User: The target is bacterial 6-carboxy-5,6,7,8-tetrahydropterin synthase: MEIYKDFSFDSAHFLPHVPEGHKCKNMHGHTYRLRVFVKGERHPHLGWIMDFKELKDIINPLIDQLDHKLINDIKGLENPTAENITVWIWDNIKPLLSNLSKIELYETPTTGVIYNGE

The starting antibody Fv is: VH: EVQLVESGGGLVKPGGSLRLSCAASGFTGKNYISHWVRQTPEKRLEWVATIAPYDGGTYFPDSVKGRFTISRDNAKNSLYLQMNSLRAEDTAVYYCARQYFVFAGGQLYRTDVWGQGTTVTVSS VL: DIVMTQTPLSLSVTPGQPASISCKSSQRVQRSYTYSYLNWYLQKPGQSPQLLIYYADDRASGVPDRFSGSGSGTDFTLKISRVEAEDVGVYYCMQSLQYPYTFGGGTKVEIK

Predicted complex (target, then binder):
Amino acid sequence: MEIYKDFSFDSAHFLPHVPEGHKCKNMHGHTYRLRVFVKGERHPHLGWIMDFKELKDIINPLIDQLDHKLINDIKGLENPTAENITVWIWDNIKPLLSNLSKIELYETPTTGVIYNGE
Amino acid sequence: EVQLVESGGGLVKPGGSLRLSCAASGFTGKNYISHWVRQTPEKRLEWVATIAPYDGGTYFPDSVKGRFTISRDNAKNSLYLQMNSLRAEDTAVYYCARQYFVFAGGQLYRTDVWGQGTTVTVSS
Amino acid sequence: DIVMTQTPLSLSVTPGQPASISCKSSQRVQRSYTYSYLNWYLQKPGQSPQLLIYYADDRASGVPDRFSGSGSGTDFTLKISRVEAEDVGVYYCMQSLQYPYTFGGGTKVEIK
């Protein structure tokens, strides 16, 4: 059984390695949506896999580092493609939450990345 | 300041068991990863165990998997390593460590805090 | 398991002179983005290890700027721009990309 929680953040970025004239080489912004999935069994007494407040407490510090920021200024994300941001988010959560099963990061309502640690 | 103090080391015969404790002081918050790392008599460092802070997931190298367990007691601010079926090659100084971020000088930095170590000797 | 190989095994350095330590991994310890999961520790005589560098080149809290890390992929270097008496000890590299986490064999730094 999997549970999930959604998060959002508004960030700017640019893609420094795309060809000259590509629109993404210029600074631009997205409202990102992040979905975080946790897989596990229901607690036999409490009936949940985990407290959603705890999941929120793990993720919110990452959201705070991204929200209203230029992502290129984050060390390690100087080339902040959606794929690179997704793997970066995974790597910051997974050591804290071993039952993390999947994340989804959407740059737009119709475009996103799905990652499960491979 | 955060300090970690290990205890429970000693001399034990092969096949025996020991439980190591790591008591923390001066720490607040829950957002940290806990490890055990040992140092052999040859001064080689070996990662021994990790416990995730929120779901309690545990990780071990094959050399100790099935023999060692790691646990934490948040009420006592303590970390434990239960070592069973001990072997001569488990002889080492055992350190507990915490990995977290700290706010200092207006910035967030990764910080590790290590205890002073407790000695385990496995010998006939 | 990822094998971490350090060279040299020991250094004897005149105070105020630079020092350089190499760490090579048997596999890449880098993700597709720019982070390398390579850490450096110093163990001073009679003390526990302390973190100096994480992500190959980021200094941990309170670490002086005379310590710098560099490298990517499989080849990494720790530099001390001017060695001081308090820098004596054993330096270890460590990869934290994947389990099991593994350390290099250590490099002993002494003052001559």

How does it sit?

Advisor: All structures and binding effects here are computed, not measured. Numbering is sequential along each chain; antibody residues are marked heavy or light, and the rest are the target's.

Heavy Ile33, Pro53, Asp55 and Tyr59 cover the stretch from Pro95 to Asn99, while heavy Tyr54 leans on a helix at Glu54 and Ile58. Light CDR1 meets the helix bearing Asn84, Val87, Trp88 and Asp91, and light Asp58 pairs with Lys75.

User: What does heavy N31V/D55R with light T34I/Y35D do?

Advisor: Heavy Asn31 grazes Leu96, and heavy Asp55 hydrogen-bonds to Ser98 and Asn99. Light Thr34 bonds to Gly76 and Glu78, light Tyr35 to Lys75. The variant is predicted to bind far more weakly. No reliable pose emerges to explain why.

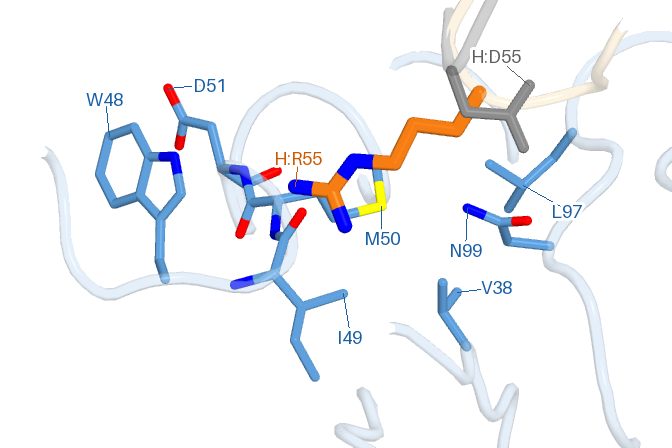
Heavy D55R overlaid on the earlier pose near Leu97 and Asn99, with the old side chain gray, the new orange and the target blue. Only one of the repeated predictions is pictured each time, with dashes for its possible hydrogen bonds; the discussion ignores those that don't recur across predictions.

User: And heavy Y59W?

Advisor: The tyrosine rests on Ser98. Predicted binding is about the same, so the baseline stays. Tryptophan also rests there, its larger ring apparently adding nothing.

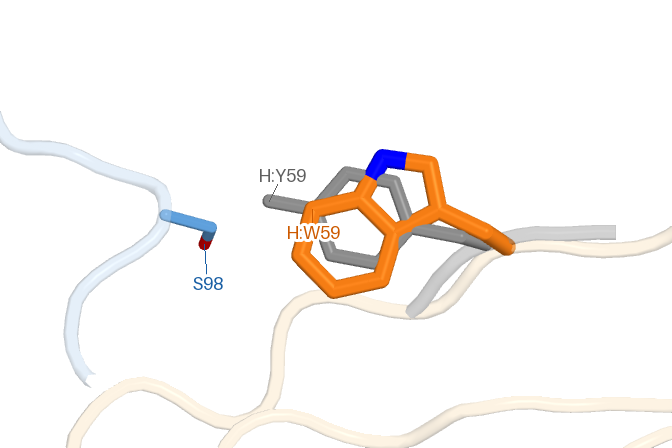
Heavy Y59W beside Ser98.

User: What about heavy N31Y with light S32L/Y33E/Y35N?

Advisor: Heavy Asn31 grazes Leu96, and light Ser32 grazes Asn84. Light Tyr33 contacts Asn84, Val87, Trp88 and Asp91; light Tyr35 contacts Lys75, Gly76 and Trp88. This variant outperforms in silico and becomes the baseline.

Light Leu32 lies against Glu83, Asn84 and Val87, and light Glu33 hydrogen-bonds to Asn79 and Asn84. Light Asn35 keeps a bond to the Lys75 backbone, while heavy Tyr31 only brushes Leu96. Added packing and polar pairing may help, though no change is isolated.

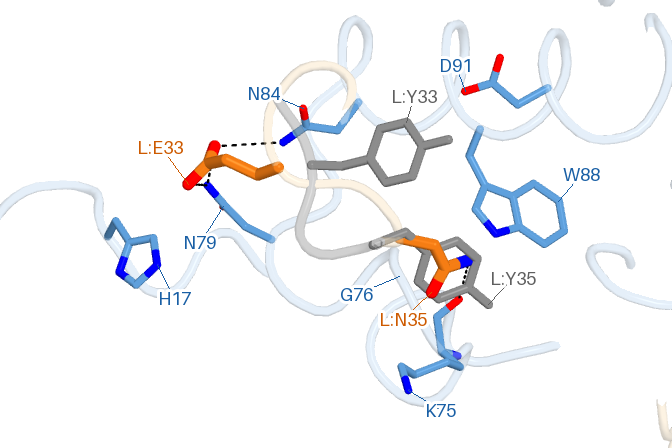
Light Y33E/Y35N among Lys75, Asn79, Asn84 and Trp88.

User: How does light R31M fare?

Advisor: The arginine touches Val87 and forms a salt bridge with Asp91. The variant is expected to be a far weaker binder. Methionine still reaches Val87 but is uncharged, which implicates the lost bridge.

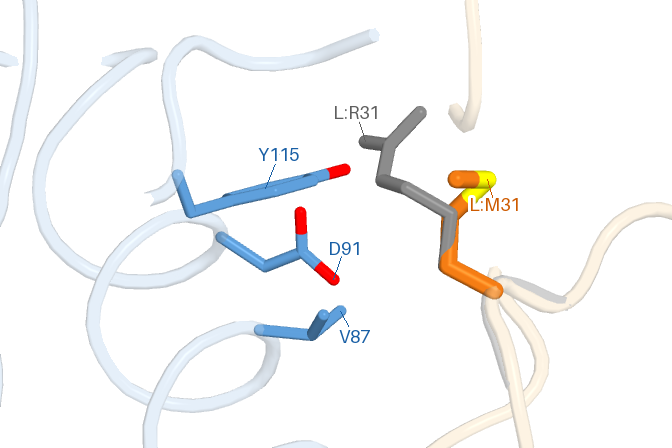
Light R31M near Val87 and Asp91.

User: And heavy Y54G/D55L/Y59T with light T34L?

Advisor: Heavy Tyr54 contacts Glu54, Ile58 and Leu96, heavy Asp55 spans Leu97 to Asn99, and heavy Tyr59 meets Ser98. Light Thr34 sits against Asn84, Val87 and Trp88. The variant underperforms badly in silico, with no trustworthy pose. Stripping heavy CDR2 of rings and hydrogen bonds is one possible cause.

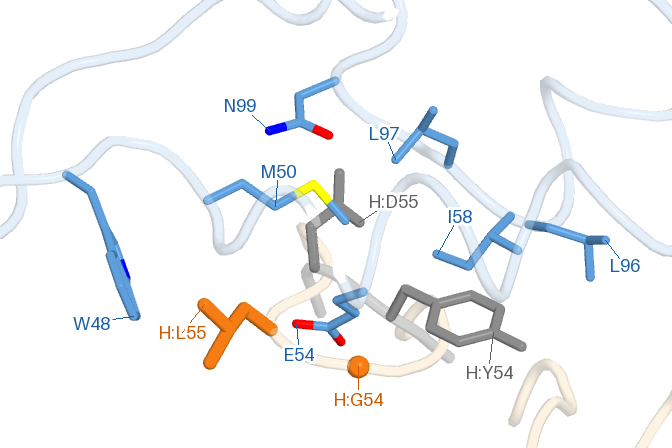
Heavy Y54G/D55L near Glu54, Ile58, Leu96 and Asn99.

User: What of heavy I33M with light R31Y/D57G/D58S?

Advisor: Heavy Ile33 covers Pro95 and Leu96. Light Arg31 pairs with Asp91, and light Asp57 and Asp58 with Lys75. Binding is predicted to be much weaker. The pose is uncertain, but none of the replacements can form those salt bridges, a plausible cost.

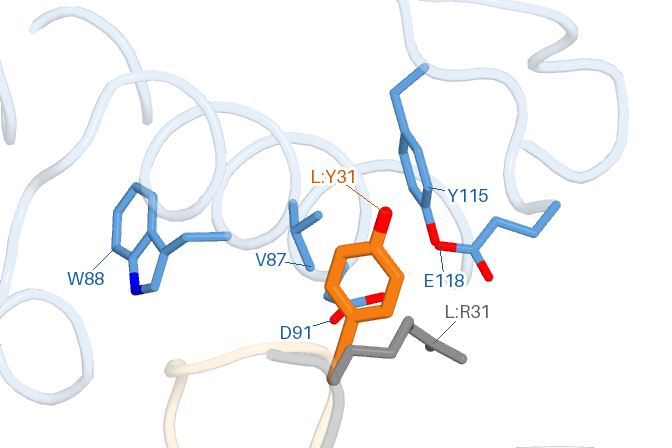
Light R31Y overlaid on the earlier pose near Val87, Asp91 and Tyr115.

User: And heavy Y109H with light Y37H?

Advisor: Heavy Tyr109 has no lasting target contact, while light Tyr37 rests against Asp91. The pair is predicted to bind more tightly and joins the baseline.

Light His37 hydrogen-bonds to Asp91, while heavy His109 stays unengaged. Elsewhere, heavy Tyr31 gains contact with Glu54, Asp57 and Ile58. The smaller polar ring may suit Asp91, but either change could be responsible.

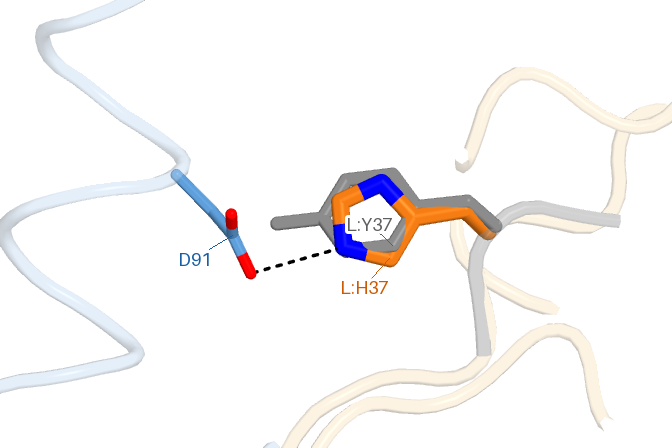
Light Y37H beside Asp91.

User: What happens with heavy L108T and light L32G?

Advisor: Heavy Leu108 lies on Pro61, Leu62 and Gln65, and light Leu32 on Glu83, Asn84 and Val87. The variant underperforms in silico. Threonine hydrogen-bonds to Gln65 and Asn92, and glycine scarcely reaches Asn84. The new bonds seem not to repay the lost packing.

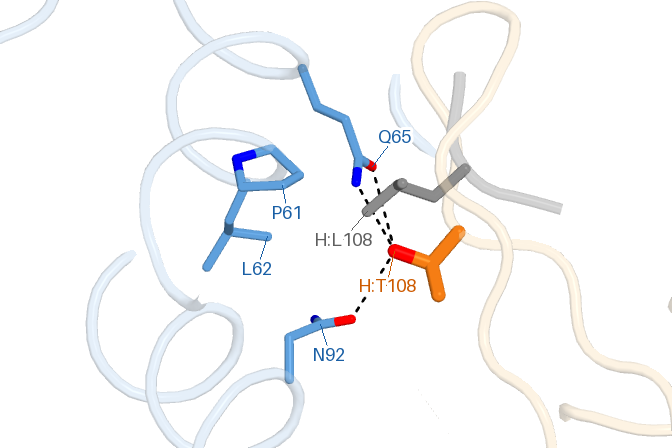
Heavy L108T among Pro61, Leu62, Gln65 and Asn92.

User: And heavy Y31N/A52M/Y54R/F103Y?

Advisor: Heavy Tyr31 contacts Glu54, Asp57 and Ile58, and heavy Ala52 skims Pro95, Leu96 and Ser98. Heavy Tyr54 meets Met50, Asp51 and Glu54; heavy Phe103 meets Asp64 and Gln65. A far weaker binder is expected. Heavy Arg54 gains a salt bridge to Glu54, but heavy Asn31 hardly engages and neighboring packing is lost, which may outweigh it.

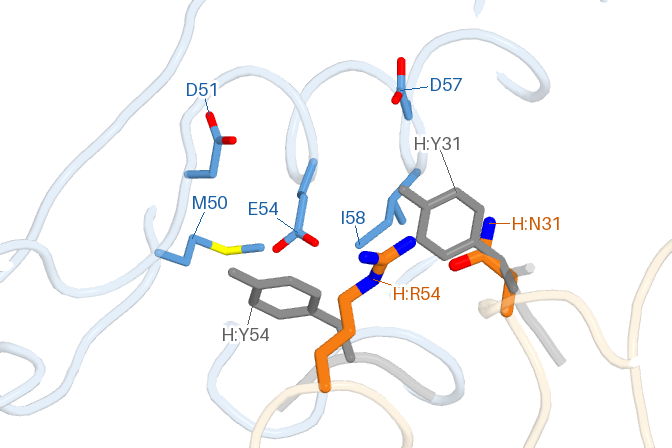
Heavy Y31N/Y54R near Glu54, Asp57 and Ile58.

User: What does light R31M do on this baseline?

Advisor: The arginine still touches Val87 and pairs with Asp91. Again the variant is predicted to bind far more weakly. Methionine merely brushes Val87, Asp91 and Tyr115, suggesting that light His37 cannot stand in for the positive charge.

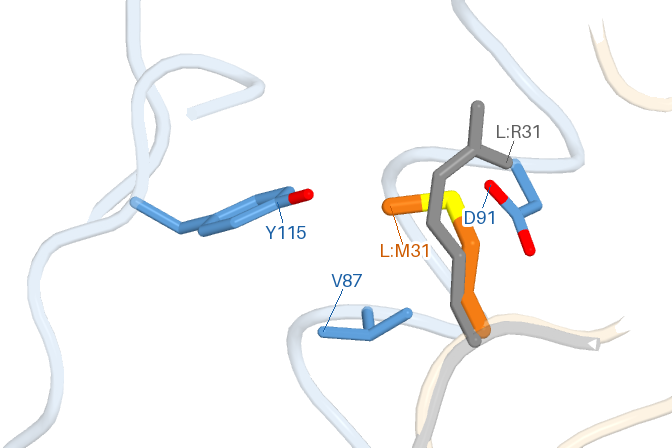
Light R31M near Val87, Asp91 and Tyr115.

User: And heavy Y54V?

Advisor: The tyrosine lies against Met50 and Glu54 and bonds to the Asp51 backbone. This variant is expected to be a stronger binder and is carried forward.

Valine nestles among Glu54, Ile58, Leu96 and Leu97, with a backbone-to-backbone hydrogen bond to Leu96. A compact nonpolar side chain probably fits this largely hydrophobic spot and lets the backbones approach.

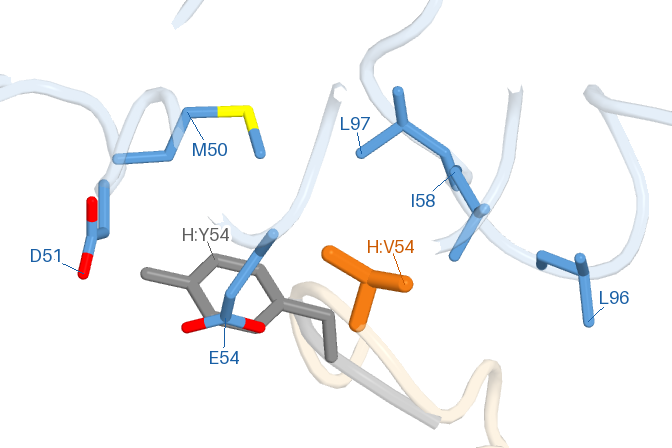
Heavy Y54V among Glu54, Ile58, Leu96 and Leu97.

User: How about heavy A52R with light D58S?

Advisor: Heavy Ala52 skims Pro95 through Ser98, and light Asp58 pairs with Lys75. In silico, the variant underperforms. Arginine bonds to the Lys94 backbone but approaches that residue's positive charge, while serine gives up the salt bridge. Either could hurt.

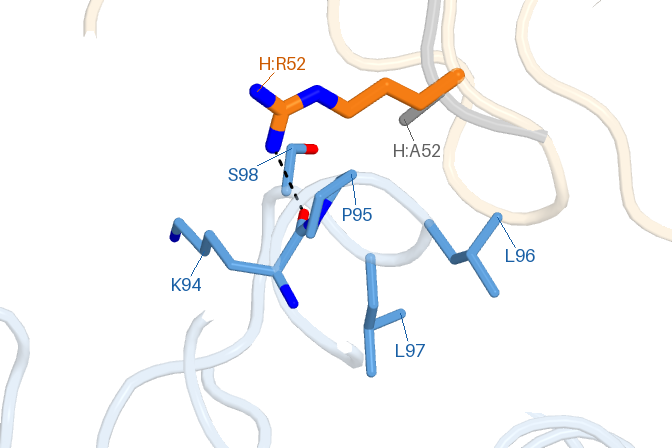
Heavy A52R near Lys94, Pro95 and Ser98.

User: And heavy V54E with light N35Q?

Advisor: Heavy Val54 sits by Glu54, Ile58, Leu96 and Leu97; light Asn35 bonds to Lys75 and Trp88. Much weaker binding is predicted. The new glutamate leaves both leucines and lies near the target's Glu54, probably repelling it. Glutamine keeps the Trp88 bond but loses the one to Lys75, which may also count.

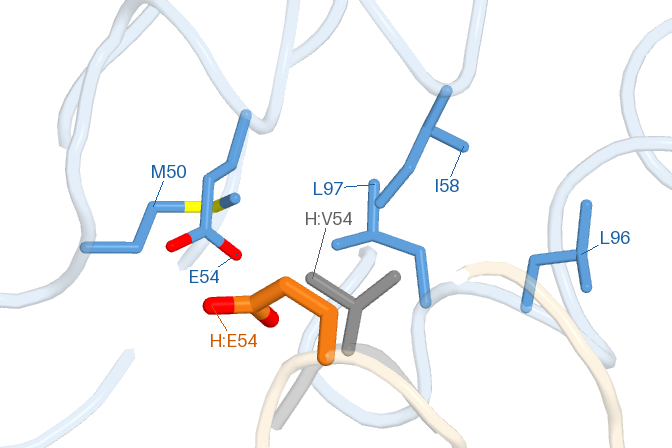
Heavy V54E near the target's Met50, Glu54 and Ile58.

User: What does light S36T do?

Advisor: The serine makes no persistent target contact. Computed binding is essentially unchanged, and the baseline stays. Threonine makes none either, which likely explains it.

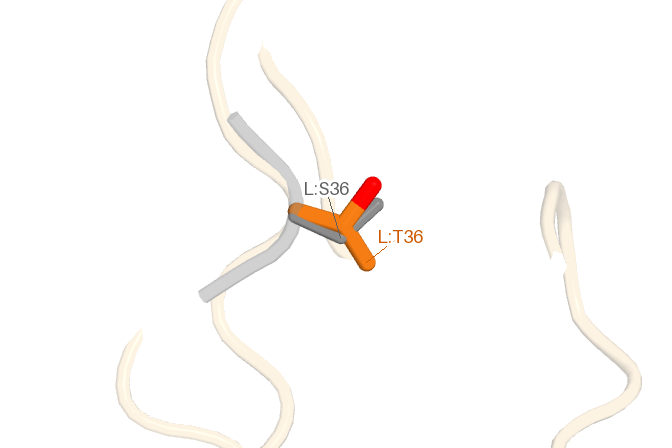
Light S36T, with no target residue close enough to draw.

User: And light L32G/E33N?

Advisor: Light Leu32 covers Glu83, Asn84 and Val87, while light Glu33 bonds to Asn79 and Asn84. The variant is expected to be a weaker binder. Glycine loses contact and asparagine only grazes the surface, so lost packing and lost hydrogen bonds may both contribute.

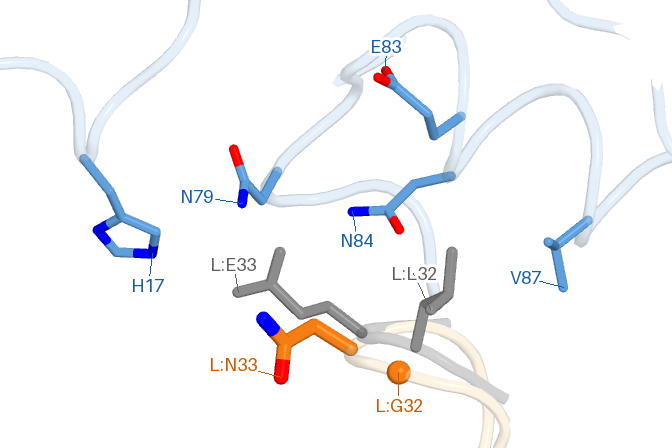
Light L32G/E33N near Asn79, Glu83, Asn84 and Val87.

User: What about light T34F/H37N?

Advisor: Light Thr34 sits against Asn84, Val87 and Trp88, and light His37 against Asp91. The pair is predicted to bind more weakly. Phenylalanine meets Glu78 instead, asparagine loses Asp91, and light Glu33 lets go of Asn79. The bulky ring may displace the loop.

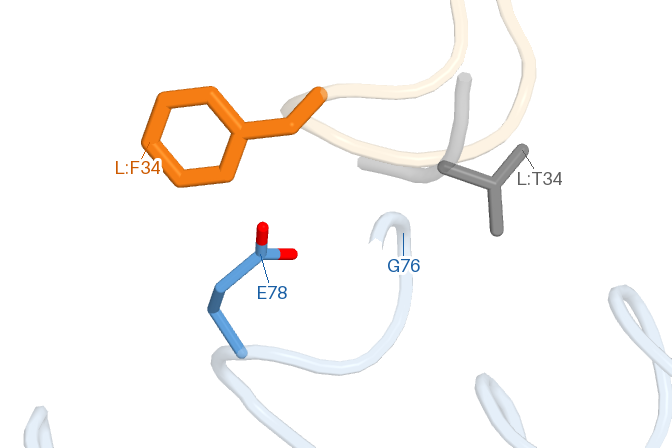
Light T34F near Gly76 and Glu78, with the old binder overlaid on the new pose.

User: And heavy I33V/F103K/Q107R/R110I?

Advisor: Heavy Ile33 covers Pro95 and Leu96, and heavy Phe103 meets Asp64 and Gln65. Heavy Gln107 grazes Gln65, and heavy Arg110 has no stable contact. The variant performs comparably in silico and is not adopted. Valine keeps only Pro95 and lysine disengages; the contacts do not explain why this costs so little.

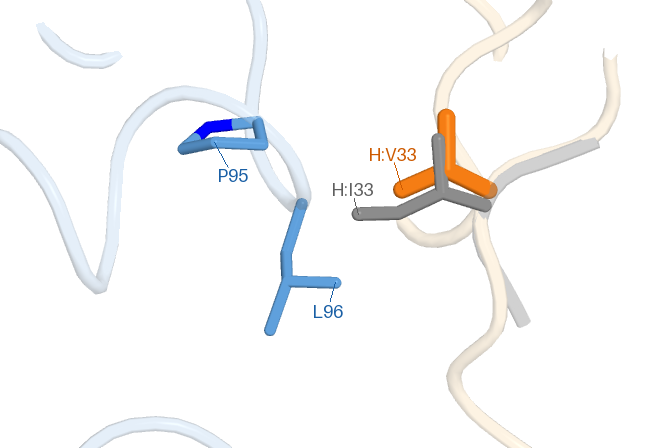
Heavy I33V beside Pro95 and Leu96.

User: Which design comes out best?

Advisor: It carries heavy N31Y/Y54V/Y109H and light S32L/Y33E/Y35N/Y37H, and is predicted to bind far more tightly than the start, with a confidently modelled interface. Its sequence is: VH: EVQLVESGGGLVKPGGSLRLSCAASGFTGKYYISHWVRQTPEKRLEWVATIAPVDGGTYFPDSVKGRFTISRDNAKNSLYLQMNSLRAEDTAVYYCARQYFVFAGGQLHRTDVWGQGTTVTVSS VL: DIVMTQTPLSLSVTPGQPASISCKSSQRVQRLETNSHLNWYLQKPGQSPQLLIYYADDRASGVPDRFSGSGSGTDFTLKISRVEAEDVGVYYCMQSLQYPYTFGGGTKVEIK

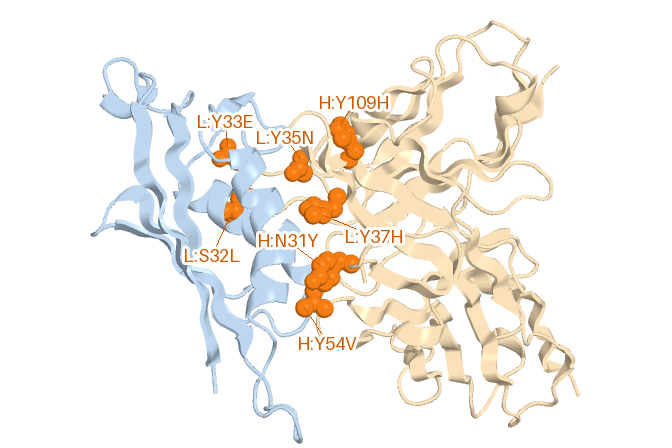
The final complex, with the target pale blue, the binder pale orange and side chains that differ from the start as orange spheres.

User: What does this target want from a binder?

Advisor: The predictions most clearly favor a positive arginine at light 31, facing Asp91, and a compact hydrophobic valine at heavy 54, between Ile58 and Leu96. Single changes support both.

Combined changes suggest leucine at light 32 for packing, glutamate at light 33 for Asn79 and Asn84, small polar residues at light 34 and 35, and histidine at light 37. They also favor keeping acids at light 57 and 58 for Lys75, tyrosine at heavy 31 for Asp57 and Ile58, and aspartate at heavy 55 for Ser98 and Asn99.

The predictions discourage removing those salt bridges, placing like charges beside the target's Glu54 or Lys94, trimming packing side chains to glycine, and adding bulk at light 34.